The target was an acyl carrier protein from an uncultured Draconibacterium species, a member of the family that ferries growing acyl chains between enzymes. The site was a patch of helices and connecting loops, mixing greasy side chains with polar and charged ones.

The target sequence: MTTTEQTQKIRDFLINHIGSDKFSDKEDLFKQGLVNSLFAMELVNFIETEFGFEISNEDLKLDNFRSVDALNTLVLKNKN

The starting binder, an antibody Fv: VH: QVQLVESGPGLVQPSQSLSITCTVSGFSLTSSYIHWVRQSPGKGLEWLGVILSLGGTYYNAAFISRLSITKDNSKSQVFFKMNSLQPNDTAVYYCDRGTFTYEDFEYWGQGTLVTVSA VL: DVLMTQSPLSLPVSLGDQASISCRSSQTLVDSYGDAFLEWYLQKPGQSPKLLIYKVSNRAYGVPDRFSGSGSGTDFTLKISRVEAEDLGVYYCFQLGLFSLTFGGGTKLEIK

In silico complex, binder last:
Amino acid sequence: MTTTEQTQKIRDFLINHIGSDKFSDKEDLFKQGLVNSLFAMELVNFIETEFGFEISNEDLKLDNFRSVDALNTLVLKNKN
Amino acid sequence: QVQLVESGPGLVQPSQSLSITCTVSGFSLTSSYIHWVRQSPGKGLEWLGVILSLGGTYYNAAFISRLSITKDNSKSQVFFKMNSLQPNDTAVYYCDRGTFTYEDFEYWGQGTLVTVSA
Amino acid sequence: DVLMTQSPLSLPVSLGDQASISCRSSQTLVDSYGDAFLEWYLQKPGQSPKLLIYKVSNRAYGVPDRFSGSGSGTDFTLKISRVEAEDLGVYYCFQLGLFSLTFGGGTKLEIK
């Protein structure tokens, strides 16, 4: 799976659940009030299911879920 | 309009299981999540658990050994099961549609009273 | 788990009074980005709880500006500048951590 395909899967999920495409890949979704902390639980479930790995306890922190770019980094870190 | 309606047994004998059905309308369970909360005179509100849009579940640590939440997206129903009830589990039980964003409203069911006989 | 302690448990007031309700957590609710996911709910008699304040200080849609939230770290406060009859009920603080969600014990705002 290419990085472009990975990014698009992440964007599609966010758009579907937020109901808007009015955010950039760098935008902090939590700071902007687009999502709340409970949505991070959905992101954990989505990432693990879609990309086929378990997120470590060390990586289970909001920092890794705040933007498309953060989520991409998390996925790339775990595809080695 | 968004609605949640809890349907439960009313009275439960000690050590038996509680089953409650939350029937929802006006939104899809595939793009929302449902919390379960109970309220008792002695303890106020207690968060019990949540089922997420993709079916993942998370439970309050105090209840995890006896609590199971499942759903049927096509029937718009969420199922709450709690085992080994005791009299101090007497409470009003609510299902509650949580929000993904602060621009959307949180909606609670009317609640269903469950009494565990002494 | 994060424990949430509210005080007072009961707050008798006269209409028009200022009211102040405290919520304290057993550990900091502030994350590395400076956000705290703390909410305030009001449950009026015979009704389900309604969200008043989110992220410490933001009023939910339609909530009157006489309600204000403040605080940081482990100490949070809800203030009502002039209590009205419709404000009577039980107030709950609620913290939303990753995989940890906890209500405070409640504060009953009632007529003196």

Numbering runs sequentially along each chain, not by an antibody scheme. Binder residues are labelled heavy or light, and all others belong to the target. Every structure and binding change here was predicted by computer, not observed in an experiment.

The first variant combined heavy T101E with light L96D, G97E and F99Y. Heavy Thr101 had rested on Leu34. In light CDR3, Leu96 had touched Leu38 and hydrogen-bonded through its backbone to Ser37, Gly97 had grazed Met41, and Phe99 had covered Met41, Val44 and Leu60. Computed binding went down, and no reliable pose emerged. Bringing acids to such a greasy surface may have been costly, though no swap could be singled out.

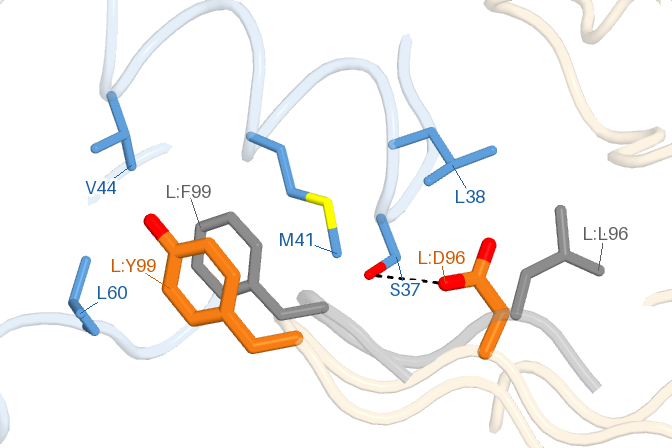
Light F99Y and L96D near Ser37, Leu38 and Met41, with old side chains gray, new ones orange and target residues blue. In every panel, a dashed line is a polar contact in that particular model; the text goes by what most predictions agree on, which may be fewer bonds.

Heavy G56Q, at a CDR2 glycine that brushed Asn45, was paired with light L96F, at the leucine beside Ser37 and Leu38. This was a poorer predicted binder, with an uncertain placement. Both swaps added bulk, so crowding was a plausible cause.

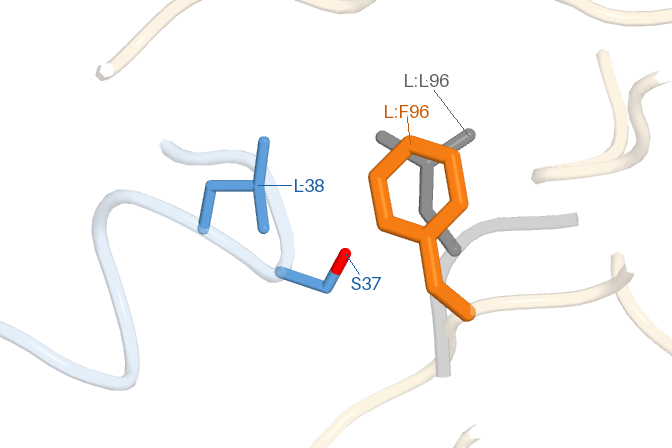
Light L96F beside Ser37 and Leu38.

Heavy Y58F removed the hydroxyl from a CDR2 tyrosine that skimmed Met41 and Val44. Predicted binding was essentially unchanged. The new ring settled against Met41 while light Leu96 lost touch with Leu38, perhaps an even trade.

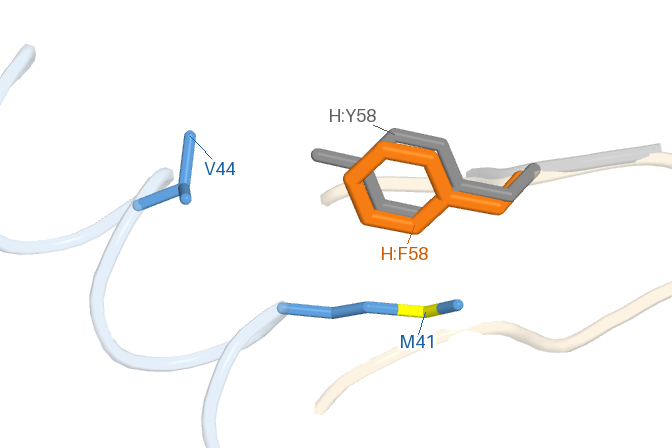
Heavy Y58F with Met41 and Val44.

Heavy Y102V shrank a CDR3 residue that lay against Asn36. Computed binding held about level. The valine leaned on Gly33 instead, and heavy Leu54 gained a backbone hydrogen bond to Glu42. The aromatic ring appeared dispensable.

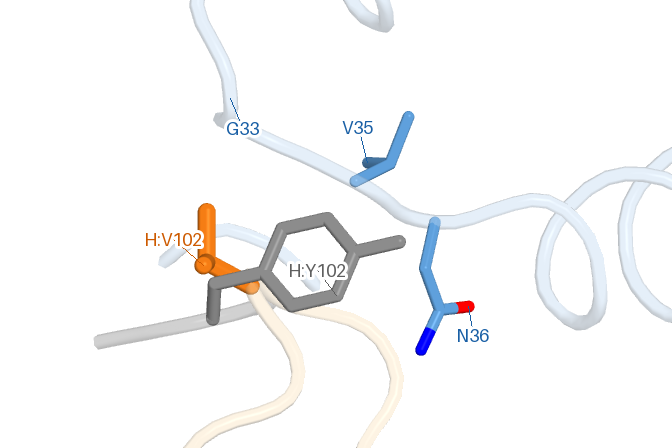
Heavy Y102V near Gly33, Val35 and Asn36.

Heavy Y58F returned alongside heavy F100W and light F37Y and F99I. Heavy Phe100 had contacted His17, Phe39 and Glu42, light Phe37 had met Phe30, Ser37 and Leu62, and light Phe99 had covered Met41, Val44 and Leu60. Predicted binding hardly moved. The tryptophan gave up Glu42, the tyrosine gave up Phe30, and the isoleucine only grazed Met41 and Leu60. Heavy Phe58 leaned on Met41 and Val44, possibly compensating.

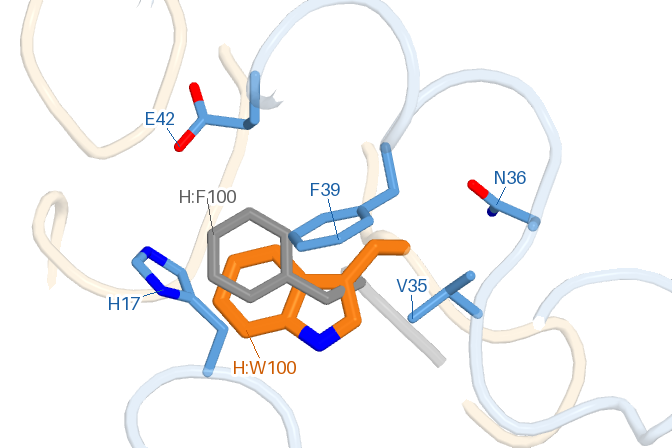
Heavy F100W among His17, Asn36, Phe39 and Glu42.

Heavy T30H and L52Y came with light F37N and L96H. Heavy Thr30 had no lasting contact, heavy Leu52 sat on Met41 and Glu42, and the light residues flanked Ser37. Predicted binding was reduced, and the complex could not be modelled with confidence. Losing the light Phe37 ring or crowding the Met41 helix could each have contributed.

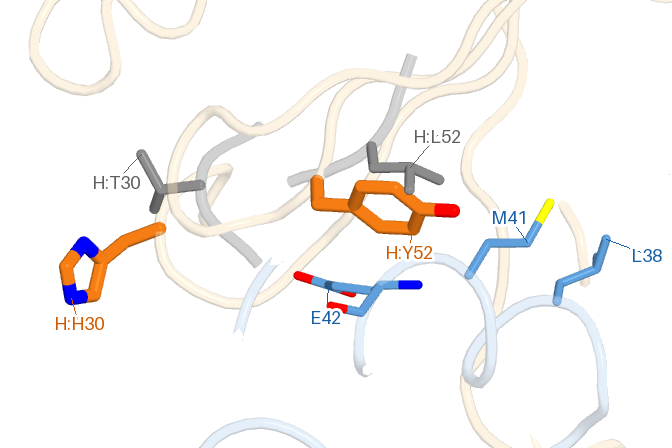
Heavy L52Y and T30H, shown with Leu38, Met41 and Glu42.

Heavy T30V changed only that CDR1 threonine, which stood clear of the target. It made no real difference to computed binding. The valine stayed clear too, although heavy Tyr33 picked up contact with Glu42.

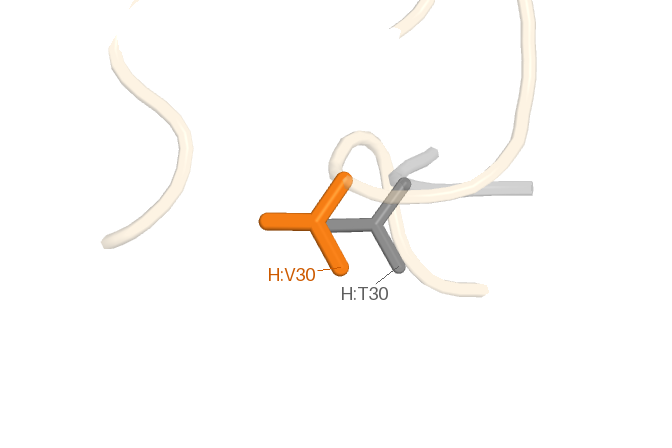
Heavy T30V, with no target residue close enough to draw.

Heavy T30I tried a larger hydrophobic side chain there. Predicted binding was again about the same. Isoleucine found no steady partner either, so the position seemed out of reach, and the starting antibody remained the best design so far.

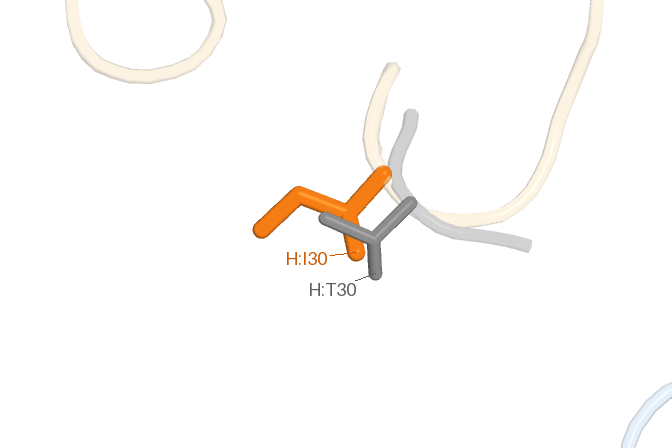
Heavy T30I, with no target residue near enough to show.

Heavy F100N, T101S and E103K reworked CDR3, together with light L96T. Heavy Phe100 had touched His17, Phe39 and Glu42, heavy Thr101 had touched Leu34, and heavy Glu103 had no steady partner. Light Leu96 had met Ser37 and Leu38. Computed binding went up, and all four swaps were carried forward.

Heavy Asn100 hydrogen-bonded to the backbone of His17 while keeping Phe39 and the backbone link to Asn36. Light Thr96 kept its predecessor's contacts and added a side-chain hydrogen bond to Ser37. Heavy Ser101 brushed Asn36, and heavy Lys103 made no lasting contact. Small polar groups finding partners may explain the gain, but the credit belonged to the set.

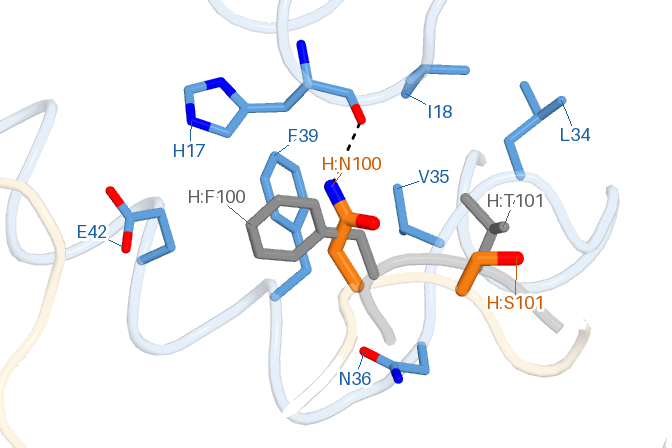
Heavy F100N and T101S near His17, Leu34, Asn36 and Phe39.

On that new background, heavy L52Q replaced the CDR2 leucine lying across Met41 and Glu42. Predicted binding was greatly improved, making this the best design so far. Glutamine preserved both contacts and added hydrogen bonds to the target backbone at Leu38 and Glu42. It probably suited the spot because its flexible stem could lie along the helix while its amide reached polar atoms that leucine could not satisfy.

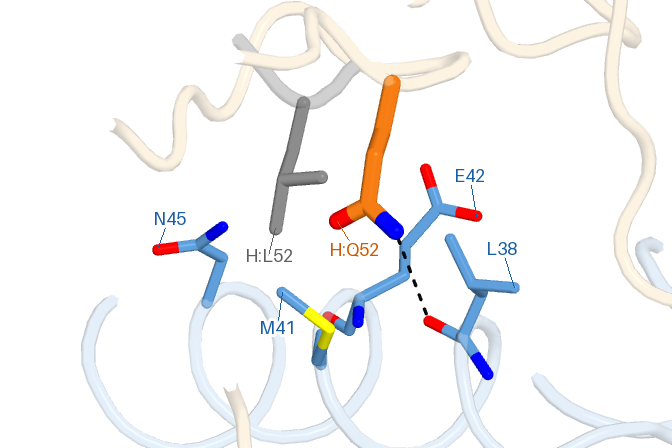
Heavy L52Q against Leu38, Met41 and Glu42.

Heavy T99P and light D35L changed a CDR3 threonine whose backbone bonded to Asn36 and a CDR1 aspartate that formed a salt bridge with Arg66. The result was a poorer predicted binder. The leucine lay against Phe30 and Lys31 but could not replace the charge pairing. The proline only grazed Asn36, and heavy Asn100 let go of His17, Asn36 and Phe39. Either swap could have done the damage.

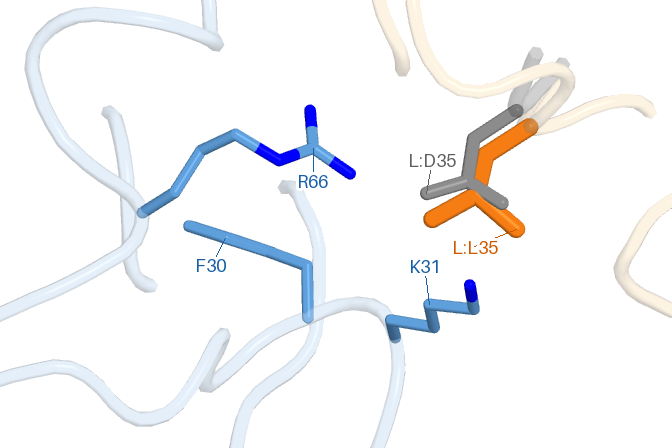
Light D35L with Phe30, Lys31 and Arg66.

Heavy Y58V was combined with light D31M, F37R and T96Y. By now heavy Tyr58 hydrogen-bonded to the Met41 backbone. Light Asp31 paired with Arg66, light Phe37 touched Phe30, Ser37 and Leu62, and light Thr96 bonded to Ser37. Computed binding went down sharply, leaving no trustworthy pose. Disturbing charge pairing, aromatic packing and hydrogen bonding at once was probably too much.

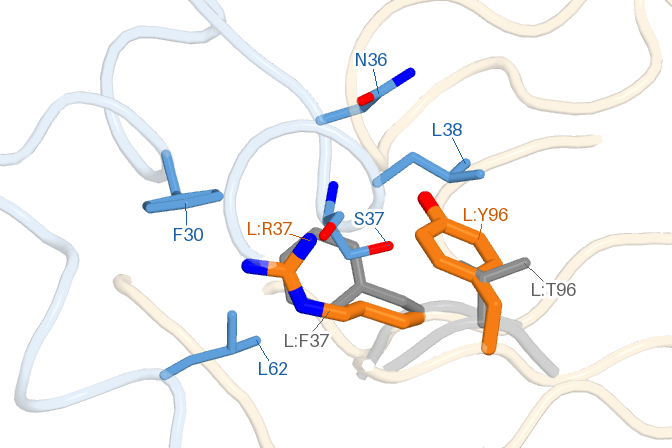
Light F37R and T96Y, overlaid on the earlier design's pose, near Phe30, Ser37, Leu38 and Leu62.

Heavy T99P was then tested alone, at the threonine linked to Asn36. Predicted binding was reduced. Proline kept that backbone bond and heavy Tyr58 reached Asn45, but heavy Asn100 again lost His17, Asn36 and Phe39. Proline restricts the backbone, and with the rest of this loop unaltered it may have pulled its neighbor out of position.

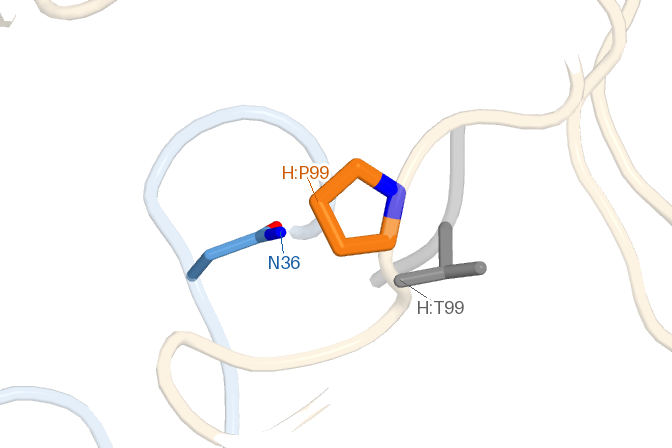
Heavy T99P beside Asn36.

Heavy Y102F came with light K55M, T96N and F99Y. Heavy Tyr102 had lain on Asn36, light Lys55 had bonded to the Phe30 backbone, and light Thr96 to Ser37. Light Phe99 had nestled among Ala40, Met41, Val44, Leu60, Lys61, Leu62 and Phe65. This was a much poorer predicted binder, with no dependable pose. Methionine could not supply lysine's hydrogen bond, and a hydroxyl may have fitted badly in that largely greasy pocket, but neither idea was tested separately.

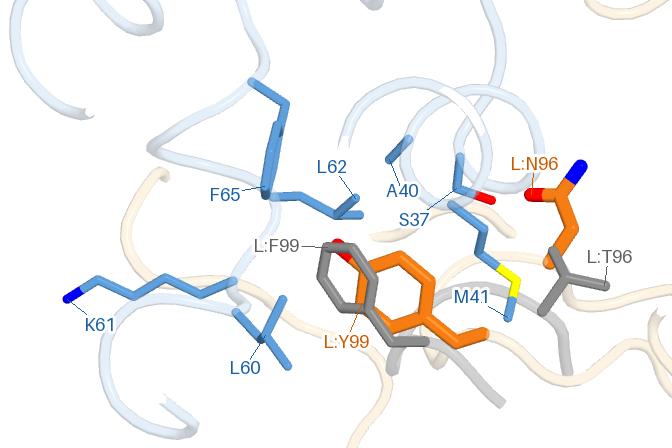
Light F99Y and T96N near Ser37, Met41, Leu60 and Phe65.

Heavy Y102D put an acid in place of the ring on Asn36. Computed binding went down steeply. The aspartate merely skimmed Gly33, Val35 and Asn36. Heavy Ser53 lost its backbone bond to Glu42, although heavy Tyr33 gained Phe39 and heavy Ser101 bonded to Asn36. Since valine had been tolerated earlier, a charge left without a good partner in this loop arrangement seemed a likelier cause than the missing ring.

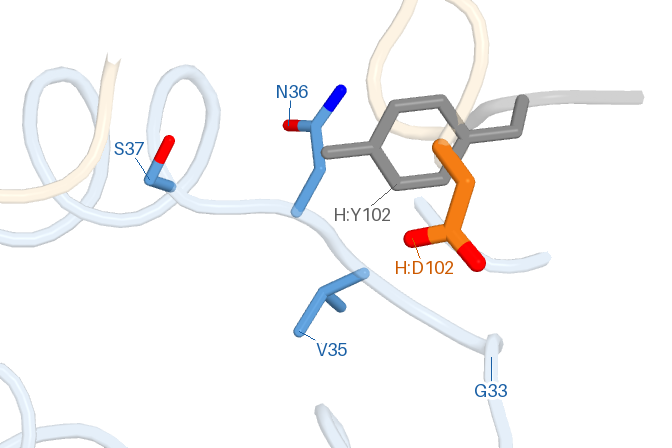
Heavy Y102D near Gly33, Val35 and Asn36.

Heavy L54D replaced a CDR2 leucine that touched Phe13 and bonded through its backbone to Glu42. Predicted binding was greatly reduced, and the pose became uncertain. The swap probably sacrificed hydrophobic contact while placing a negative charge near the target's glutamate.

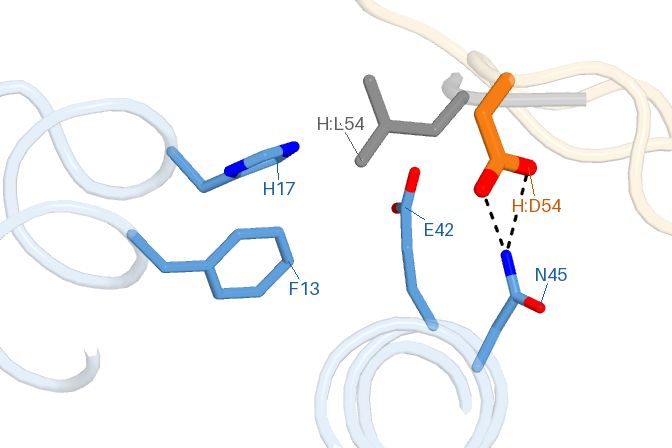
Heavy L54D with Phe13, His17 and Glu42.

Heavy T99P and Y102D were then made together, changing two residues that both met Asn36. Predicted binding was improved, even though each swap alone had lowered it, and both were kept. Heavy Pro99 held its bond to Asn36, while heavy Asp102 now sat against Gly33 in a backbone-to-backbone hydrogen bond. Heavy Tyr33 gained Phe39 and light Phe37 gained Asn36. In exchange, heavy Gln52 lost Met41, and heavy Asn100 lost Phe39 and its side-chain bond to His17. Proline may have shaped the loop so that aspartate could settle, an effect neither single swap revealed.

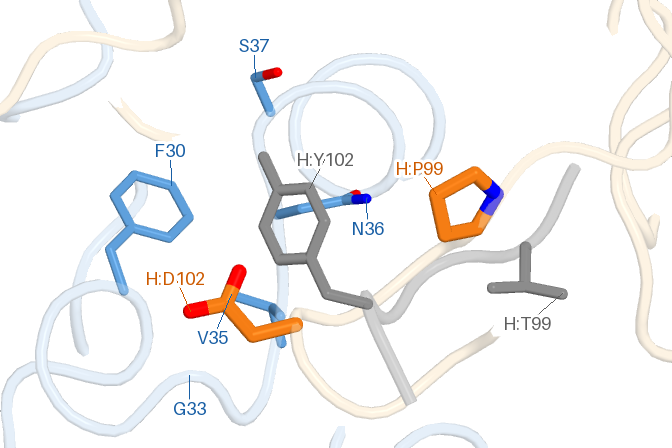
Heavy Y102D and T99P near Phe30, Gly33 and Asn36.

That design was the best overall, a far better predicted binder than the start, with a confidently modelled interface. It carried heavy L52Q, T99P, F100N, T101S, Y102D and E103K, plus light L96T.

Its sequence: VH: QVQLVESGPGLVQPSQSLSITCTVSGFSLTSSYIHWVRQSPGKGLEWLGVIQSLGGTYYNAAFISRLSITKDNSKSQVFFKMNSLQPNDTAVYYCDRGPNSDKDFEYWGQGTLVTVSA VL: DVLMTQSPLSLPVSLGDQASISCRSSQTLVDSYGDAFLEWYLQKPGQSPKLLIYKVSNRAYGVPDRFSGSGSGTDFTLKISRVEAEDLGVYYCFQTGLFSLTFGGGTKLEIK

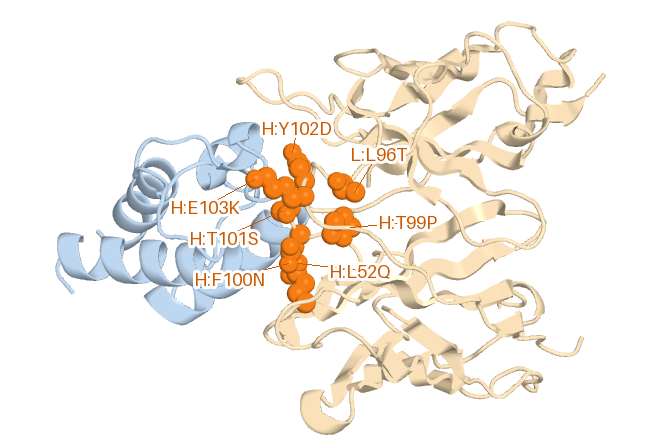
The final complex, with the target pale blue, the binder pale orange and side chains that differ from the start as orange spheres.

For this target, the predictions favored hydrophobic cover combined with well-placed hydrogen bonds, often to backbone. The clearest preference was glutamine at heavy 52, reaching Leu38 and Glu42, with leucine rather than an acid at heavy 54 against Phe13. Along Gly33, Asn36 and Ser37, they favored proline at heavy 99 and aspartate at heavy 102 as a pair, and asparagine at heavy 100 and threonine at light 96 as part of a larger set.

The favored design also kept heavy Tyr33, His35 and light Leu101 on Leu38, light Phe99 in the Met41 and Leu60 pocket, and light Phe37 against Phe30 and Leu62. Light Asp31 and Asp35 paired with Arg66, and light Lys55 held the Phe30 backbone. Hydrophobic swaps at heavy 30 offered nothing. The predictions argued against making either half of the proline and aspartate pair alone and, less certainly because other swaps always came along, against rings or acids at light 96 and against removing the Arg66 salt bridges.